User: The target is a DUF2147 domain-containing protein from Acidithiobacillus. What is its binding site like?

Target sequence: MLKKTLFAIIALGTSGLAFAATPYAGKWEARFSGGDQGHCAIQIRVSGRLTGICHGRKESNTPFQVAGFVRGSTIHFGIAGTGAKFAGYLKGDHGKGTWRNTGDGGTWSVNKDAY

Starting minibinder, 94 residues: SLELQLETVKVAYNTLKKFIEKSKKGPVDTVNGKLGDATATVFDFEPVGEVVILVVDKDNNILLTLIFDFKESEKTLEELKNAIKELEELIKSQ

The predicted pose of the binder on its target:
Amino acid sequence: MLKKTLFAIIALGTSGLAFAATPYAGKWEARFSGGDQGHCAIQIRVSGRLTGICHGRKESNTPFQVAGFVRGSTIHFGIAGTGAKFAGYLKGDHGKGTWRNTGDGGTWSVNKDAY
Amino acid sequence: SLELQLETVKVAYNTLKKFIEKSKKGPVDTVNGKLGDATATVFDFEPVGEVVILVVDKDNNILLTLIFDFKESEKTLEELKNAIKELEELIKSQ
């Protein structure tokens, strides 16, 4: 007897999403500064898909969810709701870039967690 | 639940549709949408040309993440529409 509990959203394939396995897969910790300060815990999957949680100091103690991707050596992600965007590049187990929101912005750096 | 899945796909569809309509009129920043407890954010990552849809619930749990080339936006919208139809049929058959 089969249970028909299939998650229909799983069948939503998006074309052009199949990236080669990224050497940057793993857990990363980011710090950002500028118009706000804070940190992010980021997970990069072997596919290059990125999710994470950020905390800012200035506006709220509530964590912000992020999603994005790594493509080649570039990294891009955005914060749910506010729409703030982060862009940068990775090299080895380090990276850096800029972030922006409407009328605000700054820089960020990121380091891969050991091992 | 099937109902949460349907709500999730509907807000993604509605928000992507708004993004597409706005993008025909000029550059688009981010677009937000809400349906029930689900909130969708659509990002356009220029110049890379990738679009991200991120859907979260009221507790900020991720319900759905989609990543696709901007030029695939209409195709992705059609896929979401078809997923809505399939979920609606499943709910009816309960």
């Amino acid at each position: 007897m089969l249970k028909k509990t299939l998650f229909a959203i799983i069948a939503l394939g998006t074309s052009g999403l199949a990236f080669a396995a990224t050497p940057y897969a793993g857990k990363w910790e980011a710090r950002f500064s500028g118009g706000d300060q804070g940190h992010c815990a980021i997970q990069i999957r072997v596919s290059g898909r990125l999710t994470g949680i950020c905390h800012g100091r200035k506006e709220s103690n509530t964590p912000f969810q992020v999603a994005g991707f790594v493509r080649g050596s570039t990294i891009h992600f955005g914060i749910a709701g506010t729409g703030a965007k982060f862009a940068g590049y990775l090299k080895g187990d380090h990276g850096k870039g800029t972030w922006r929101n409407t009328g605000d912005g700054g820089t960020w750096s990121v380091n891969k967690d050991a091992y | 639940s099937l109902e949460l899945q349907l709500e999730t796909v509907k807000v993604a569809y509605n928000t992507l549709k708004k993004f597409i309509e706005k993008s025909k009129k000029g550059p688009v920043d981010t677009v937000n949408g809400k349906l029930g407890d689900a909130t969708a954010t659509v990002f356009d990552f220029e110049p890379v040309g990738e679009v991200v849809i991120l859907v979260v619930d009221k507790d900020n749990n991720i319900l759905l993440t989609l990543i696709f080339d901007f030029k695939e936006s209409e195709k992705t919208l059609e896929e979401l529409k078809n997923a809505i139809k399939e979920l609606e049929e499943l709910i009816k058959s309960q």

Advisor: The site lies mainly on the target's strands and adjoining loops, from about Pro63 to Phe86, and mixes small, aromatic and charged side chains. The binder lays its own strands across this surface, while its helices meet the target's N-terminal stretch. All structures and binding outcomes here are computational estimates, and none has been measured.

User: What do Q5M and V52Y do to the binder?

Advisor: Binder Gln5, in the first helix, grazes target Leu6 and Ile9, while binder Val52, in the third strand, rests on target Ala67 and Phe69. The pair is predicted to bind far worse, with no reliable placement on the target. Tyrosine may be too bulky for valine's space, though this round cannot separate the two substitutions.

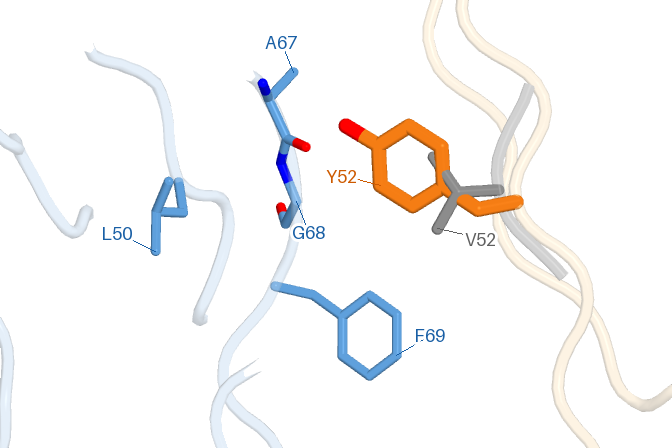
V52Y beside target Ala67, Gly68 and Phe69, with the old side chain gray, the new one orange and target residues blue. Throughout, dashed lines are the polar contacts of just the one model drawn; the discussion ignores those that don't recur across predictions.

User: What about Q5V with F43T?

Advisor: Alongside the lightly engaged Gln5, this changes binder Phe43, a second-strand residue lying against target Gly78, Ile79, Gly83 and Lys85. Predicted affinity is far lower than for the start, and no convincing complex emerges. Threonine probably cannot cover that glycine-rich patch as a ring does, but Q5V may contribute.

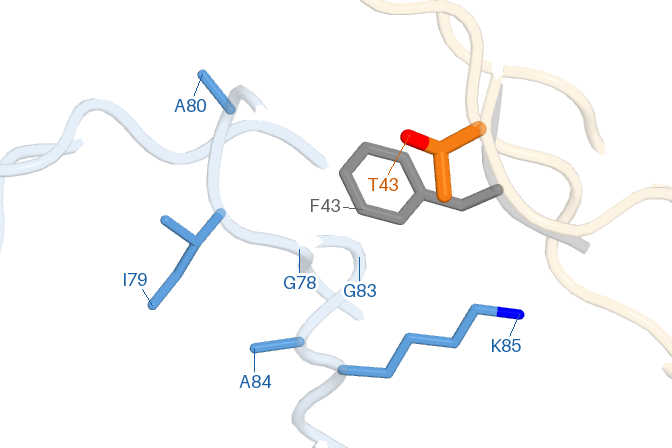
F43T with target Gly78, Ile79, Gly83 and Lys85.

User: And E50I?

Advisor: Binder Glu50, in the third strand, touches target Phe69 and forms a salt bridge with target Arg71. The substitution comes out ahead in the prediction, giving the best design so far. Isoleucine gives up the salt bridge but stays against Phe69, and binder Asn60 gains a hydrogen bond to the backbone of target Pro63. A nonpolar neighbor for the aromatic ring seems worth more than the charge pair.

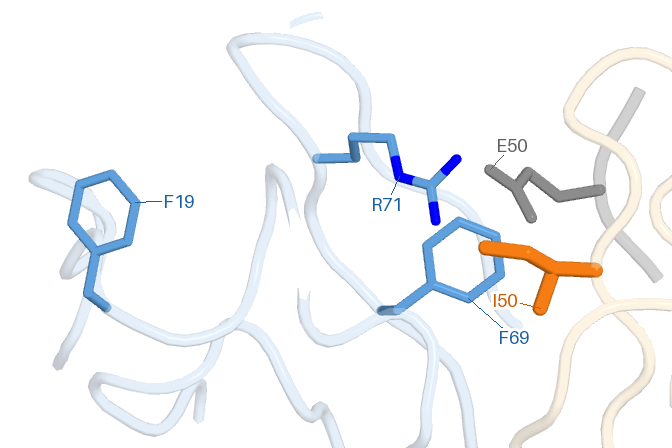
E50I with target Phe19, Phe69 and Arg71.

User: With Ile50 in the binder, how does T65W fare?

Advisor: Binder Thr65, in the fourth strand, hydrogen bonds through its backbone to target Arg49. Tryptophan underperforms in silico and is dropped. It reaches target Arg45, Arg49, Leu50, Thr51 and Ala67, but the hydrogen bond disappears, binder Val52 loses target Ala67, and binder Leu90 loses target Thr5. The large ring likely makes its contacts at the expense of the existing fit.

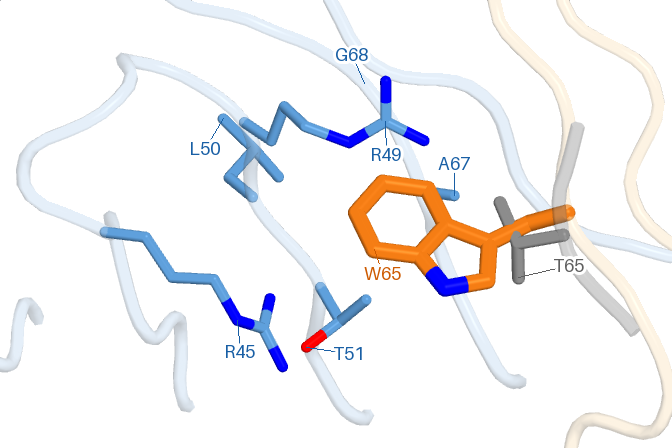
T65W with target Arg45, Arg49, Leu50, Thr51 and Ala67.

User: What happens with N32I and I62A?

Advisor: Binder Asn32, in the first strand, hydrogen bonds to the backbone of target Gly81, and the binder's loop residue Ile62 leans on target Gln65. Together the substitutions are predicted to strengthen binding, and both are carried forward. Ile32 only brushes target Gly81 and Thr82, while Ala62 still meets Gln65. These contacts do not explain the gain, and neither substitution can be credited alone.

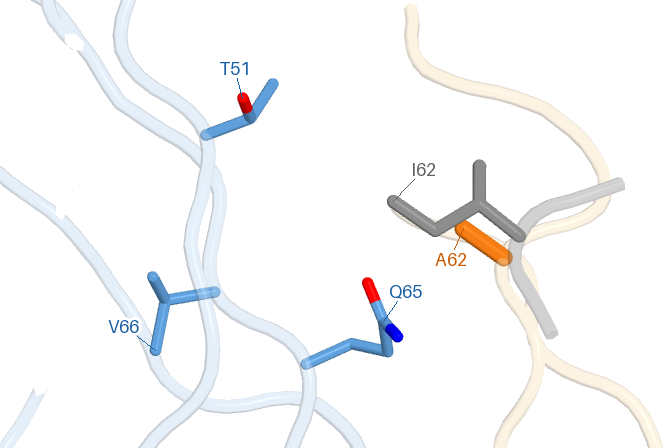
I62A with target Thr51, Gln65 and Val66.

User: How about L54N?

Advisor: Binder Leu54, in the third strand, sits against target Gln65, Val66, Ala67 and Ala80. Asparagine is predicted to bind worse, so leucine stays. The new side chain retains only the two alanines, and probably pays a price for putting a polar amide on a largely nonpolar patch.

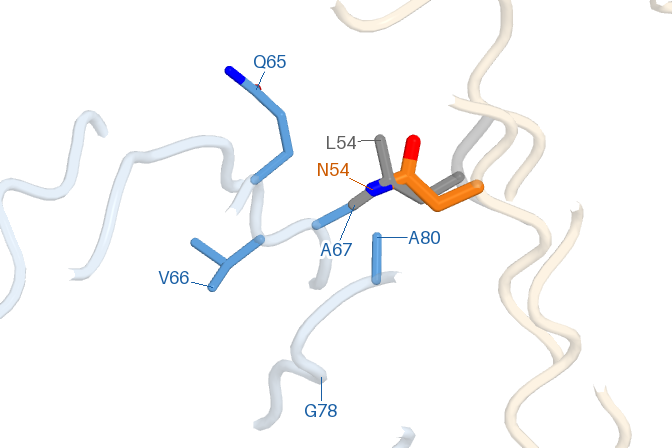
L54N with target Gln65, Val66, Ala67 and Ala80.

User: What comes of F45Y plus D69P?

Advisor: Binder Phe45, in the second strand, contacts target Phe69, His76, Phe77 and Lys85. Binder Asp69, in the fourth, skims target Leu17. This variant comes out behind in the prediction and is set aside. Tyr45 hydrogen bonds to the backbone of target Gly78 but loses Phe77, and the proline has no lasting contact. Binder Val48 adds a backbone hydrogen bond to target Arg71. Accommodating the hydroxyl may shift the ring unfavorably, though proline could also disturb its strand.

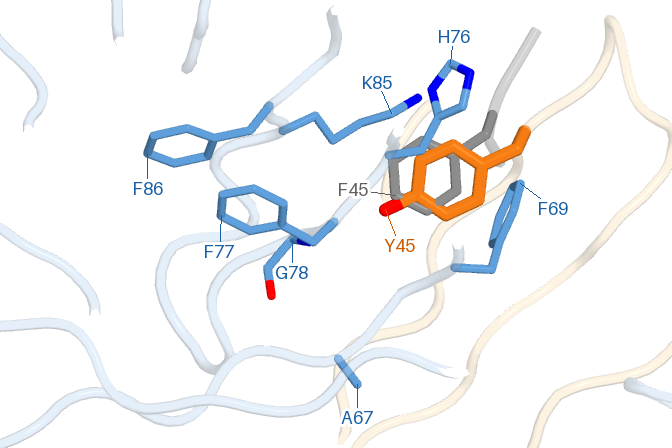
F45Y with target Phe69, His76, Phe77, Gly78 and Lys85.

User: And T30V?

Advisor: Binder Thr30 lies in a loop, just within reach of target Gly83 and Lys85. Predicted affinity is about the same, so threonine remains. Valine settles more closely against both residues, apparently without enough benefit to matter.

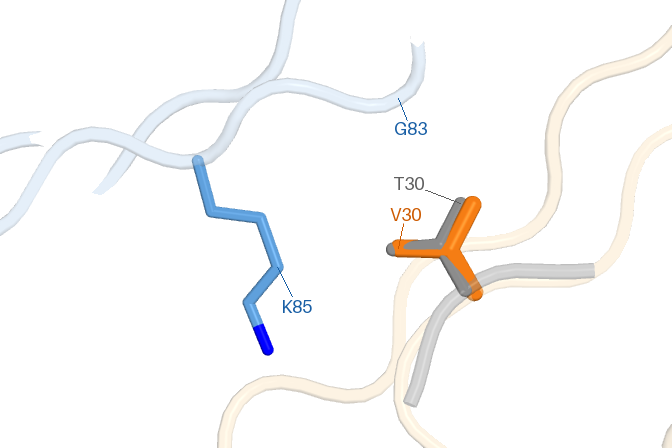
T30V with target Gly83 and Lys85.

User: What does D69P do by itself?

Advisor: Binder Asp69 has only its glancing contact with target Leu17. The variant is level with the best design so far in silico and is not adopted. Here proline rests on Leu17. Since it is tolerated alone, F45Y becomes the likelier cause of the earlier pair's setback.

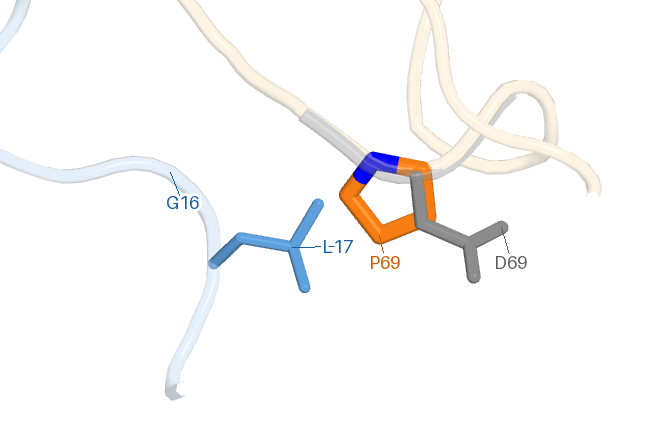
D69P with target Gly16 and Leu17.

User: How does V56I compare?

Advisor: Binder Val56, in the third strand, touches target Gln65 and Ala80. Predicted binding hardly changes, and valine is kept. Isoleucine meets the same two residues, suggesting that its extra carbon fits but adds little.

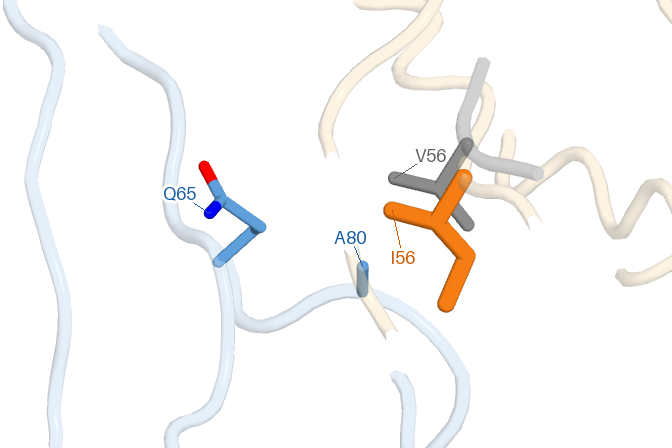
V56I with target Gln65 and Ala80.

User: What about I50M with E79T?

Advisor: In the best design so far, binder Ile50 nestles among target Leu17, Phe19 and Phe69, and binder Glu79, in the second helix, lies against target Leu12. The prediction is roughly a tie, so neither substitution is kept. Met50 holds both phenylalanines but loses Leu17, Thr79 has no regular partner, and binder Val48 gains a backbone hydrogen bond to target Arg71. Either hydrophobic side chain may serve at position 50, although opposing effects could be cancelling.

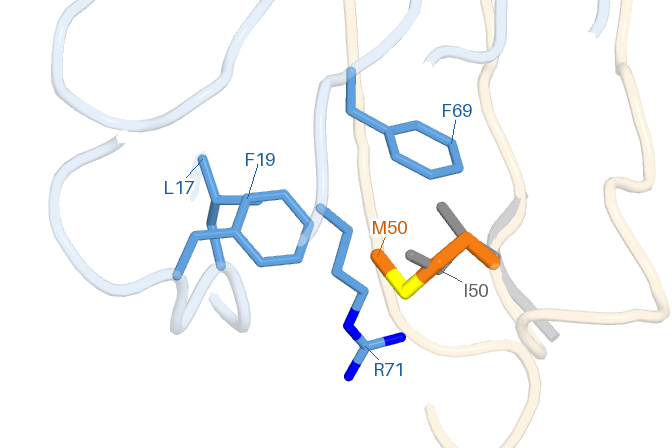
I50M with target Leu17, Phe19, Phe69 and Arg71.

User: And E79Q with E86I?

Advisor: Both sit in the binder's second helix, where Glu79 meets target Leu12 and Glu86 lightly touches target Lys4, Thr5 and Ala8. The pair performs about equally in silico and is left out. Gln79 keeps the Leu12 contact, while Ile86 makes no consistent one. Neither negative charge appears important to the interface.

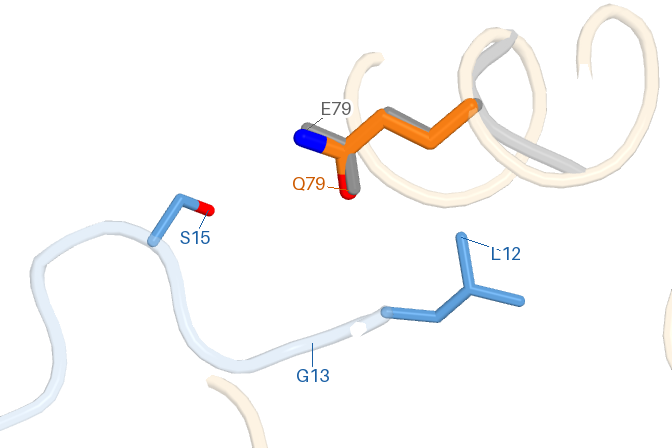
E79Q with target Leu12, Gly13 and Ser15.

User: What does P47D do?

Advisor: Binder Pro47, in the loop between the second and third strands, has no stable contact with the target. Aspartate outperforms it in silico and joins the best design so far. Asp47 lies against target His76 and hydrogen bonds to it, and binder Asn60 picks up target Phe64. The carboxylate likely helps by giving the histidine ring a polar partner that proline cannot supply.

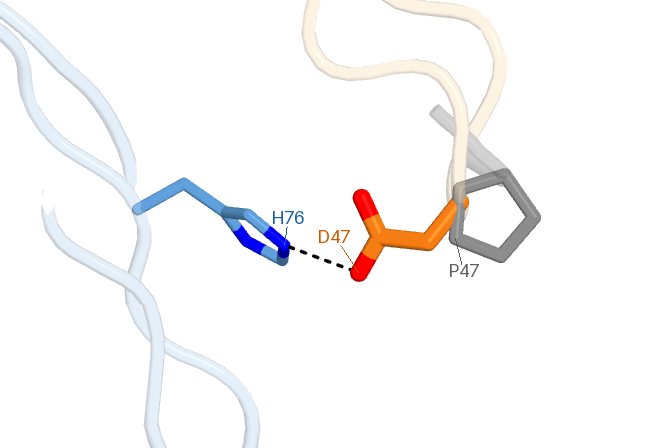
P47D with target His76.

User: How does F45M fare on that design?

Advisor: Binder Phe45 is surrounded by target Phe69, His76, Phe77 and Lys85. Methionine is predicted to weaken binding and is not retained. It reaches the same residues, and binder Glu46 even gains a salt bridge with target Arg100, so the contacts alone do not account for the loss. A flat, rigid ring may fill this aromatic site better than a flexible chain.

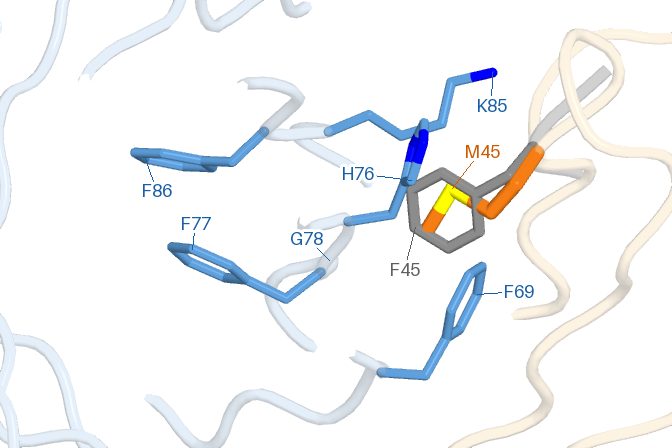
F45M with target Phe69, His76, Phe77 and Lys85.

User: What about D47H?

Advisor: Binder Asp47 touches and hydrogen bonds to target His76. With histidine, predicted affinity is lower, so aspartate stays. His47 finds no steady partner, and binder Asn60 loses target Phe64. This undoes what P47D brought, suggesting that the benefit comes from aspartate itself more than from removing proline.

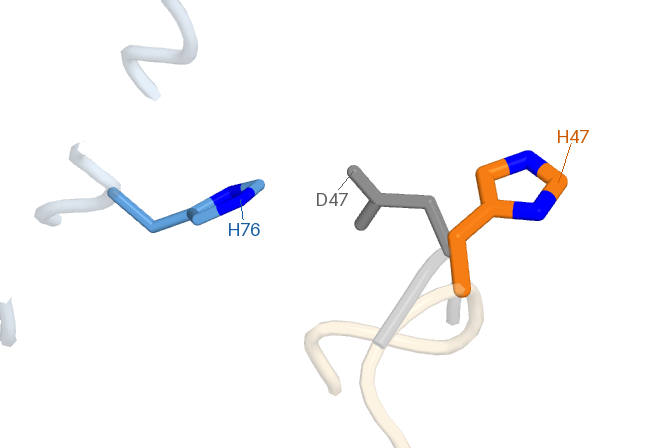
D47H with target His76.

User: And L66F?

Advisor: Binder Leu66, in the fourth strand, does not consistently reach the target. Phenylalanine is predicted to bind about as well and is not carried forward. Its ring touches target Ile9, Leu12 and Gly13, but extra contact with this N-terminal stretch seems to count for little.

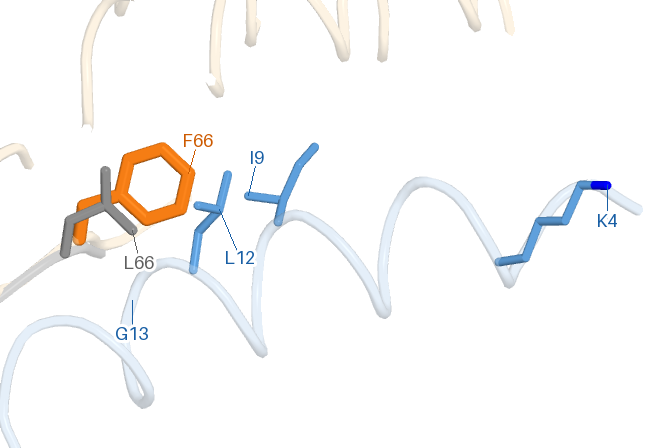
L66F with target Ile9, Leu12 and Gly13.

User: What happens with N60Y and F68H?

Advisor: The binder's loop residue Asn60 rests on target Phe64 and Gln65, hydrogen bonds to the backbones of target Pro63 and Gln65, and also bonds to Gln65 through its own backbone. Binder Phe68, in the fourth strand, has no persistent target contact. The pair comes out far behind in the prediction and is discarded, with no trustworthy bound arrangement to inspect. Tyrosine might disrupt the loop's hydrogen bonds, or histidine might unsettle the binder's fold.

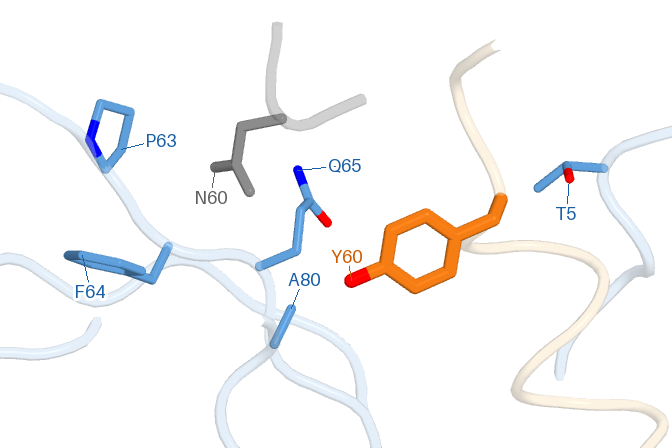
N60Y, overlaid on the earlier design's pose, with target Pro63, Phe64 and Gln65.

User: How does N60D compare?

Advisor: This replaces the same binder asparagine, beside target Pro63, Phe64 and Gln65. Predicted affinity is essentially unchanged, and asparagine remains. Aspartate loses the bond to Pro63 but preserves the interactions with Phe64 and Gln65, so a small polar side chain of similar shape appears sufficient.

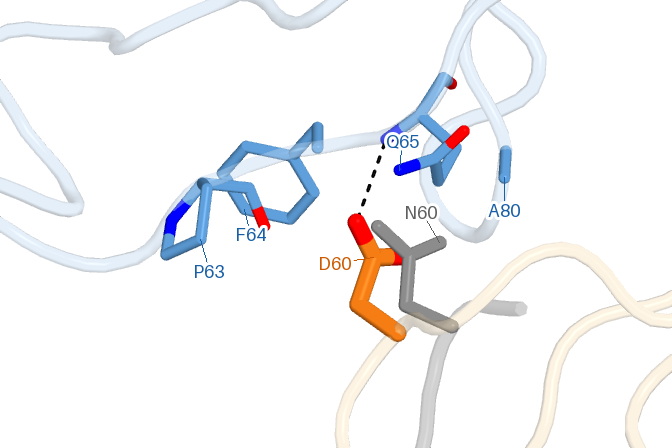
N60D with target Pro63, Phe64 and Gln65.

User: Which design is best overall?

Advisor: The one carrying N32I, P47D, E50I and I62A, which is predicted to bind far better than the start, with a confidently modelled interface.

Its sequence: SLELQLETVKVAYNTLKKFIEKSKKGPVDTVIGKLGDATATVFDFEDVGIVVILVVDKDNNALLTLIFDFKESEKTLEELKNAIKELEELIKSQ

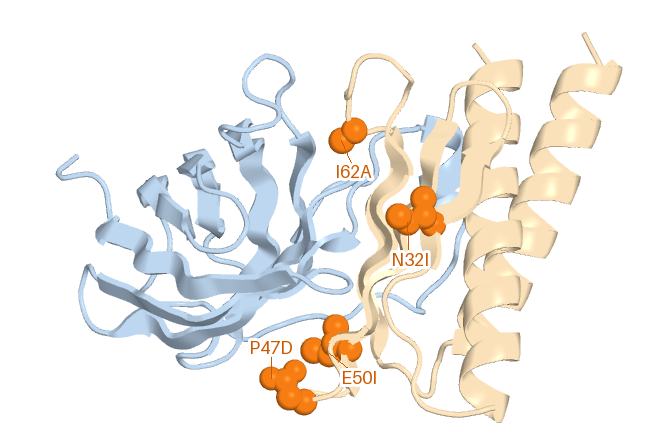
The whole final complex, with the target pale blue, the binder pale orange and side chains that differ from the start as orange spheres.

User: What does this target want from a binder?

Advisor: The predictions favor a nonpolar strand face. Binder Phe43 covers the patch around target Gly78 and Gly83, and binder Phe45 sits by target Phe69, His76 and Phe77. Binder position 50 suits a hydrophobic side chain against target Phe19 and Phe69, while the binder's aliphatic Val52, Leu54 and Val56 span the surface around target Ala67 and Ala80.

At the edges, they favor specific polar partners: aspartate at binder position 47 for target His76, and asparagine or aspartate at binder position 60 for target Gln65. Binder Ile32 and Ala62 are supported only as a pair.

They disfavor methionine and probably tyrosine at binder position 45, histidine at 47, asparagine at 54 and tryptophan at 65. Shrinking position 43 or placing tyrosine at 52 or 60 also looks risky, though that evidence comes from paired substitutions. Added contact at the margins, as at binder positions 30 and 66, brings no clear predicted gain.